The target is triosephosphate isomerase from Fokinia.

Target sequence: MIRDFFVIANWKMSGSLLFIQQMNTFIASWQEIKDVAFRKNSVRIKIVICPPHPYISSLHDVITSLDSDLLYLGAQDCSKYENGSYTGEVSAKALKEFGCSYVILGHQERRQMHENHDIITQKIEVAKKYDIVTIQCVNDHDIQDKVALSGDIIAYEPAQHIGATECESMDKISSITQLVKSTEKRKVIYGGAVNSDNVHLLYQITELDGILVGRSSLDYTEFTRLLYNVA

Starting nanobody, numbered sequentially along the chain: QVQLQESGGGLVQPGGSLRLSCAASGRISSDNPVSWFRQAPGKEREFVATALWDIGLMFYADSVQGRFTVSRDNAKNTVYLQMNSLKPEDTAVYYCAIYALDSSGRYRRYWGQGTQVTVSS

The predicted pose of the binder on its target:
């Protein structure tokens, strides 16, 4: 049985043209790692890199230089508006045209600034119209309050572990994953202090479909090690 | 253009040892990973070993684990495959390979021309 395992690399407000120009060794190492993972454990590791929007085009050029379909481009947000006179907004249509096939929506950092669940639901609806896979971020309160889960992928990110040094307990991650999957068939991933030292424990949670990684995705040596340690 | 040249193959008795070399030229990072493959007559090319220099990790096919070791000499831009406790089933043409960008900006796997290893009594 082949297992798909997502690795969502959220660059947040980091990254640079220089960082992208320096991807060659990482790409070569990734080619070897994906082959080992499939050969040894029947796992397809699917990477989604979500850069700040100005870097989307440059990263798209890197992705199209490959002969593999296991490295994808994602956006960190999209407008709730499909089109119109909304200065500063970036439409899902534009993101799709520039090569994004995934979008992160409702990240805790955006929710801390001004986003609420109604806005996030509108963004999910708009993104889906353009065949963009939606990654809806939720925390413990959202699950307790039974907030509508309409994203294609549900990313569980407990607020106390975003930016922390330790990830949540494996038992709690497993319980939350089972709970989210009990009502509807959907993909569930975990985010919060994921690194090369703990990712193998997350992979052992057989119902977990992947991870969302921040800081560990911004160091090629650490990210390469993380990807190798998945299985 | 990236070019790879293997050397060090030959005839060896079972239980013996050989060290293969892979010399690389062209514009590649010294940390670019290197893989070894082999192909016995009438069989598919098979994976032997990979070195991920950027994270200091080497991994091997089960059939060679514990007998083969990958190393390098960056001053010579050369990668080595040390083969110990050789068996007749290790008889094959051995190739080194890397992924790198070609002149058109696409990632490609580059292969050396191969070096013959024969394990026979």

Every structure and outcome here is a computed prediction, and none has been measured.

The first round makes L101->F in the binder's CDR3, where leucine only grazes target N24. In silico, the mutant falls far short of the starting design, which remains the template. No reliable bound pose emerges, so contacts cannot explain the loss.

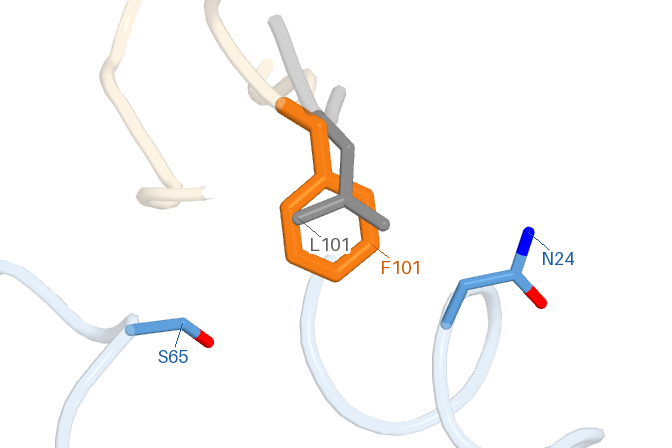
L101->F beside target N24 and S65, with the old side chain gray, the new one orange and target residues blue. Dashes in these pictures mark polar contacts in a single prediction; only those that persist from model to model count as bonds in the text.

Next, Y99->W enlarges a CDR3 tyrosine that rests against target A28 and Q31. This variant underperforms the template by a wide margin. Tryptophan keeps both contacts and also reaches target E32, so the cause is unclear, though the bigger ring may fit poorly against this helix.

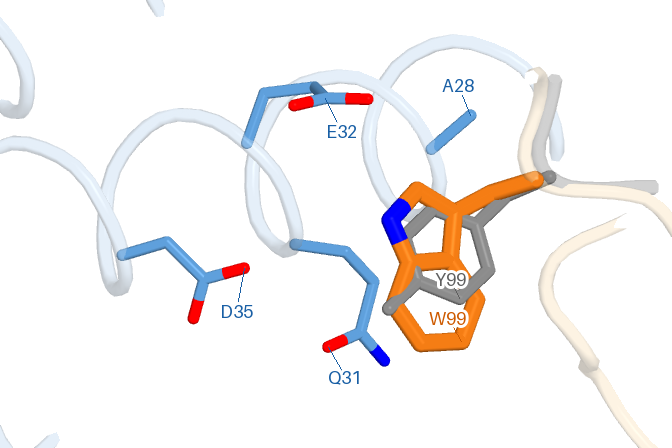
Y99->W with target A28, Q31, E32 and D35.

The mutation I55->V trims a CDR2 isoleucine that lies against target T221, T224 and R225 and makes a backbone hydrogen bond to R225. Computed performance drops steeply. Valine retains all these partners, which leaves the loss unexplained, unless one carbon fewer means looser packing.

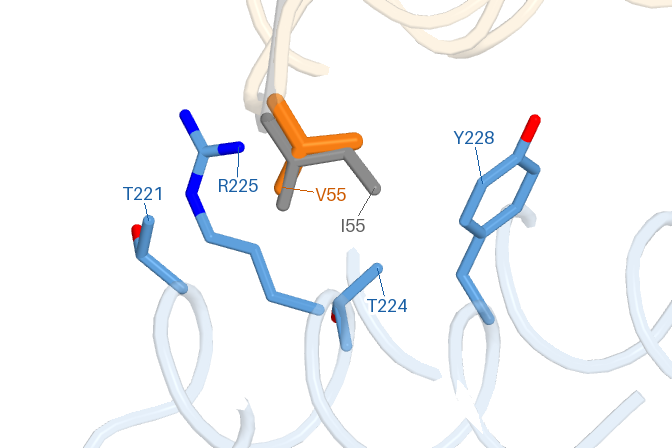
I55->V with target T221, T224, R225 and Y228.

In D54->I, the binder gives up a CDR2 aspartate that touches target T25 and hydrogen-bonds to target S29. The mutant outperforms the starting design in silico and becomes the template. Isoleucine loses the hydrogen bond but spans from target T25 to Y220, T221 and T224. A nonpolar side chain probably suits the threonine methyl groups and tyrosine ring of these two helices, and it avoids the cost of stripping water from a carboxylate.

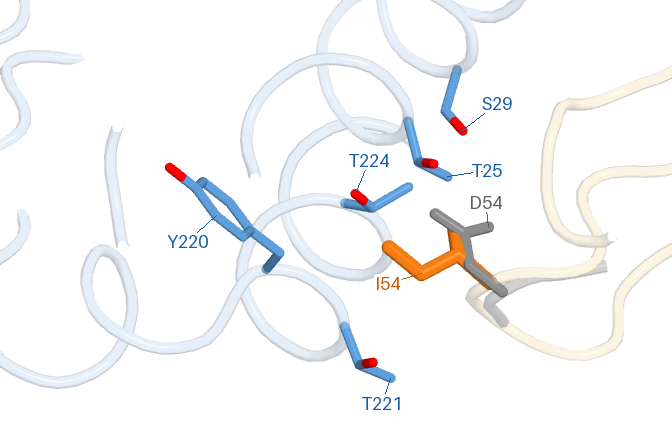
D54->I with target T25, S29, Y220, T221 and T224.

Round five tests S35->W at a CDR1 serine that hydrogen-bonds to target E32. It heavily underperforms the template. Tryptophan also bonds to E32, but binder P33, F47 and I55 lose their respective contacts with target E32, R39 and T221. The bulky ring appears to preserve one local interaction while unsettling the surrounding interface.

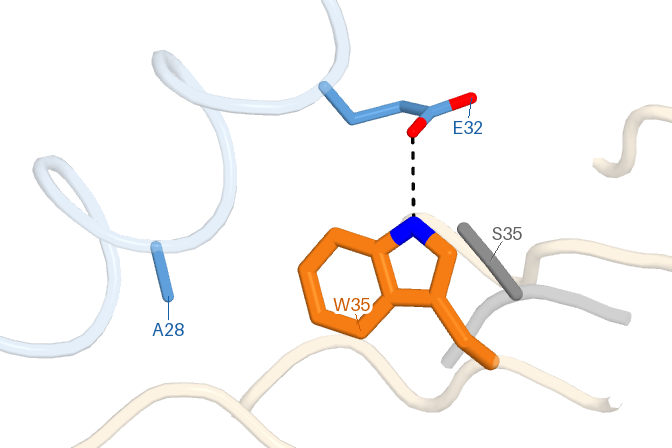
S35->W with target A28 and E32.

Y107->D replaces a CDR3 tyrosine that nestles among target N24, I27, S65 and L66, hydrogen-bonding to N24 and, backbone to backbone, to S65. The variant underperforms in silico and is set aside. Aspartate keeps the backbone bond and the L66 contact and bonds to target Q31, while binder N32 gains a hydrogen bond to target T25. These polar gains apparently cannot make up for the ring's packing and its bond to N24.

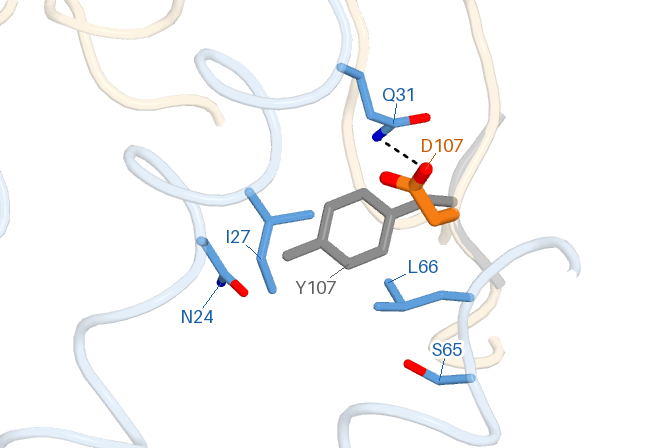
Y107->D with target N24, I27, Q31, S65 and L66.

With S35->K, the binder serine bonded to target E32 changes again. The template outperforms this mutant by far. Lysine forms salt bridges with target E32 and D35, and binder Y99 gains target D67 and L70. However, binder R109 loses its bridge to target D35, and binder F47 leaves target R39. Since tryptophan also costs that F47 contact, the site probably needs a small residue, even when a larger one offers complementary charge.

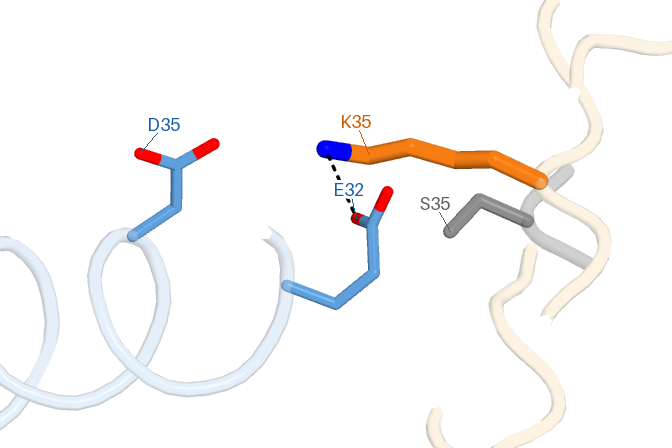
S35->K with target E32 and D35.

I55->Q puts an amide in place of the isoleucine, which in this template touches target T221, T224, R225 and Y228. The result is a large predicted setback. Glutamine keeps both threonines and makes a backbone hydrogen bond to R225, but no longer packs against R225 or Y228. Binder I54 also loses target Y220 and T221, although binder F47 gains target V36. A polar group seems to disturb the nonpolar patch formed by binder residues 54 and 55.

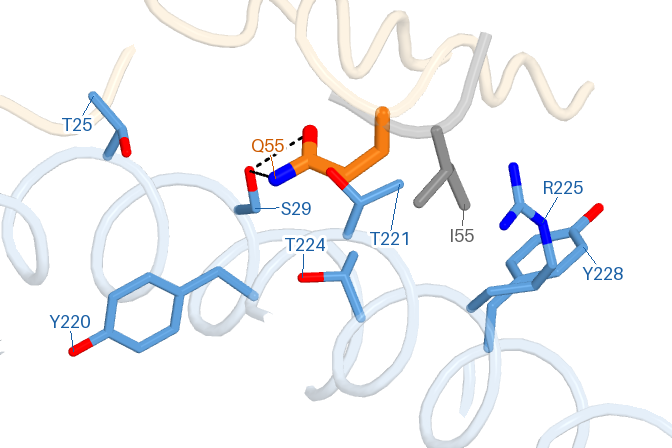
I55->Q with target residues including Y220, T221, T224, R225 and Y228.

Round nine combines S29->M/P33->Y/I54->F/I55->T. In the template, binder S29 brushes target T25, and binder P33 sits against target A28, S29 and E32. The two isoleucines together cover target T25, Y220, T221, T224, R225 and Y228. The combination severely underperforms in silico. It cannot be placed on the target with confidence, and although the new rings might cause crowding, no single mutation can be blamed.

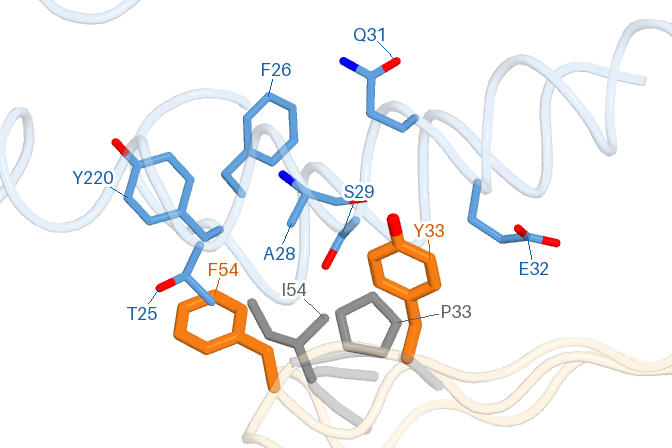
P33->Y and I54->F with target residues including T25, A28, S29, E32 and Y220.

L57->K alters a CDR2 leucine that leans on target Y228. This design outperforms the template in silico and replaces it, carrying I54 along. Lysine still lies against Y228, binder M58 gains a backbone hydrogen bond to that tyrosine, and binder F59 reaches target I33, while binder I54 loses target Y220. No new salt bridge appears. Perhaps the lysine's hydrocarbon stem preserves the packing while its charged tip favors solvent.

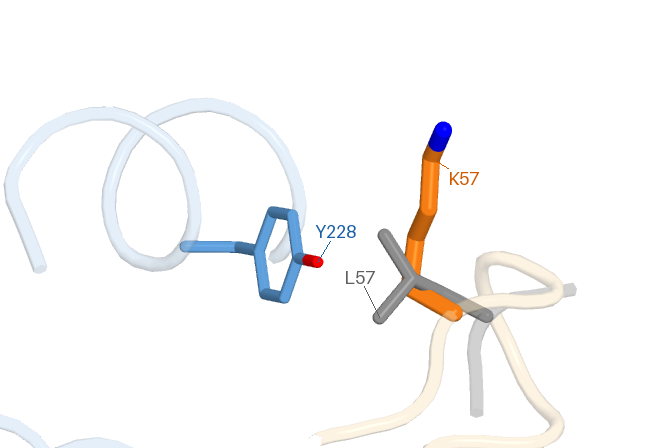
L57->K with target Y228.

The next round changes CDR2 with L52->I/I54->L/K57->R/F59->Y. Beforehand, L52 touches target S29, I33 and Y228, and I54 touches target T25 and T224. K57 rests on target Y228, and F59 on target I33, V36 and Y228. Together the mutations outperform the template in silico, and all four are carried forward.

Binder I52 now meets target E32, I33 and Y228, L54 adds target T221, and Y59 lies against target V36 and K40. Binder R57 stays on Y228, close to the like charge of target R225, and the bond from binder M58 disappears. Better overall packing may outweigh these apparent costs, but the contribution of each mutation is unknown.

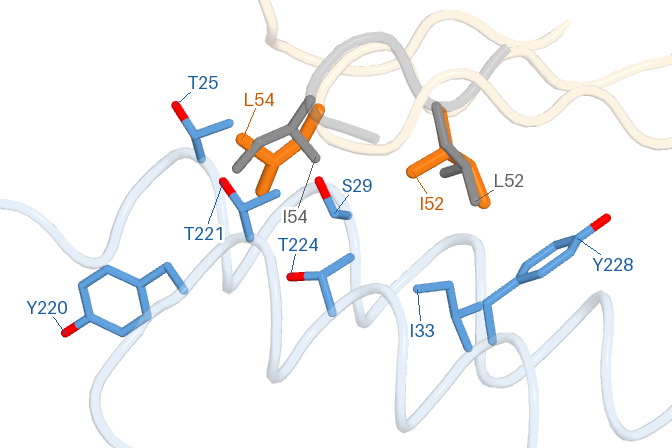
I54->L and L52->I with target T25, S29, I33, Y220, T221, T224 and Y228.

I52->Y introduces a ring where isoleucine contacts target E32, I33 and Y228. The mutant trails the new template by a long way. Tyrosine keeps the same partners, binder S29 and N32 gain hydrogen bonds to target T25, and binder F47 gains target V36, but binder T50 loses its hydrogen bond to target E32. The scattered changes suggest that the ring shifts how the binder sits.

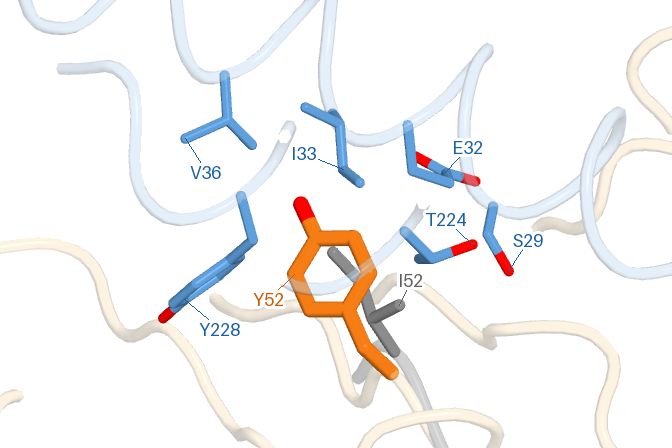
I52->Y with target S29, E32, I33, V36, T224 and Y228.

I55->L moves the branch point of the side chain that covers target T221, T224, R225 and Y228. In silico, it underperforms, and the template stands. Leucine loses T221, and neighboring binder L54 loses target T25. Because the two isomers match in size and are both hydrophobic, shape is the likely difference.

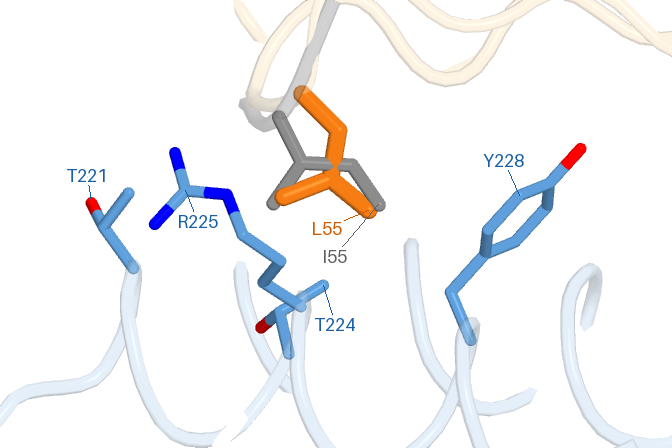
I55->L with target T221, T224, R225 and Y228.

I55->P exchanges that same isoleucine, with the same target partners, for proline. This variant greatly underperforms the template. Proline touches only target T224 and R225, and binder P33, I52 and L54 lose target E32, Y228 and T25, respectively. New contacts from binder T50, M58 and Y59 do not compensate. Proline probably lacks the necessary reach and may also constrain the loop.

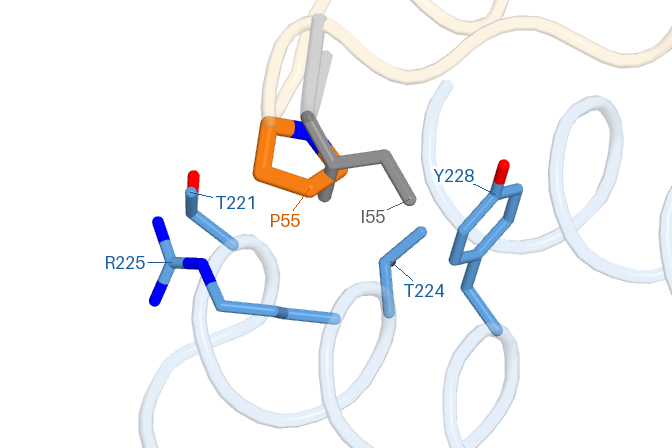
I55->P with target T221, T224, R225 and Y228.

The best design is the one from round eleven. It differs from the start by L52->I/D54->L/L57->R/F59->Y, far outperforms it in silico, and has a confidently predicted interface.

Final sequence: QVQLQESGGGLVQPGGSLRLSCAASGRISSDNPVSWFRQAPGKEREFVATAIWLIGRMYYADSVQGRFTVSRDNAKNTVYLQMNSLKPEDTAVYYCAIYALDSSGRYRRYWGQGTQVTVSS

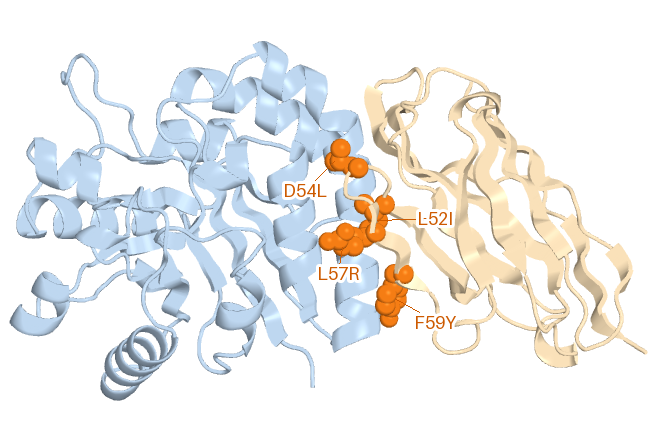
The final complex, with the target pale blue, the binder pale orange and side chains that differ from the start as orange spheres.

The predictions favor a binder that lays aliphatic CDR2 side chains across two target helices, one bearing T25 and I33 and the other T221 to Y228. At binder position 54, isoleucine is preferred to aspartate, and leucine serves in the best design. Position 55 favors isoleucine over shorter, polar or differently branched alternatives. Position 57 suits a long, basic side chain against target Y228, while I52 and Y59 are supported only as part of a combination.

Elsewhere, the favored design surrounds target E32 with hydrogen bonds from small binder residues, S35 and T50, and a salt bridge from R109, which also pairs with target D35. In CDR3 it keeps L101, along with Y99 and Y107 against target I27 and L66. The predictions argue against added bulk at binder positions 35, 52, 99 and 101, and against trading the ring at 107 for aspartate, even where such changes bring new hydrogen bonds or salt bridges.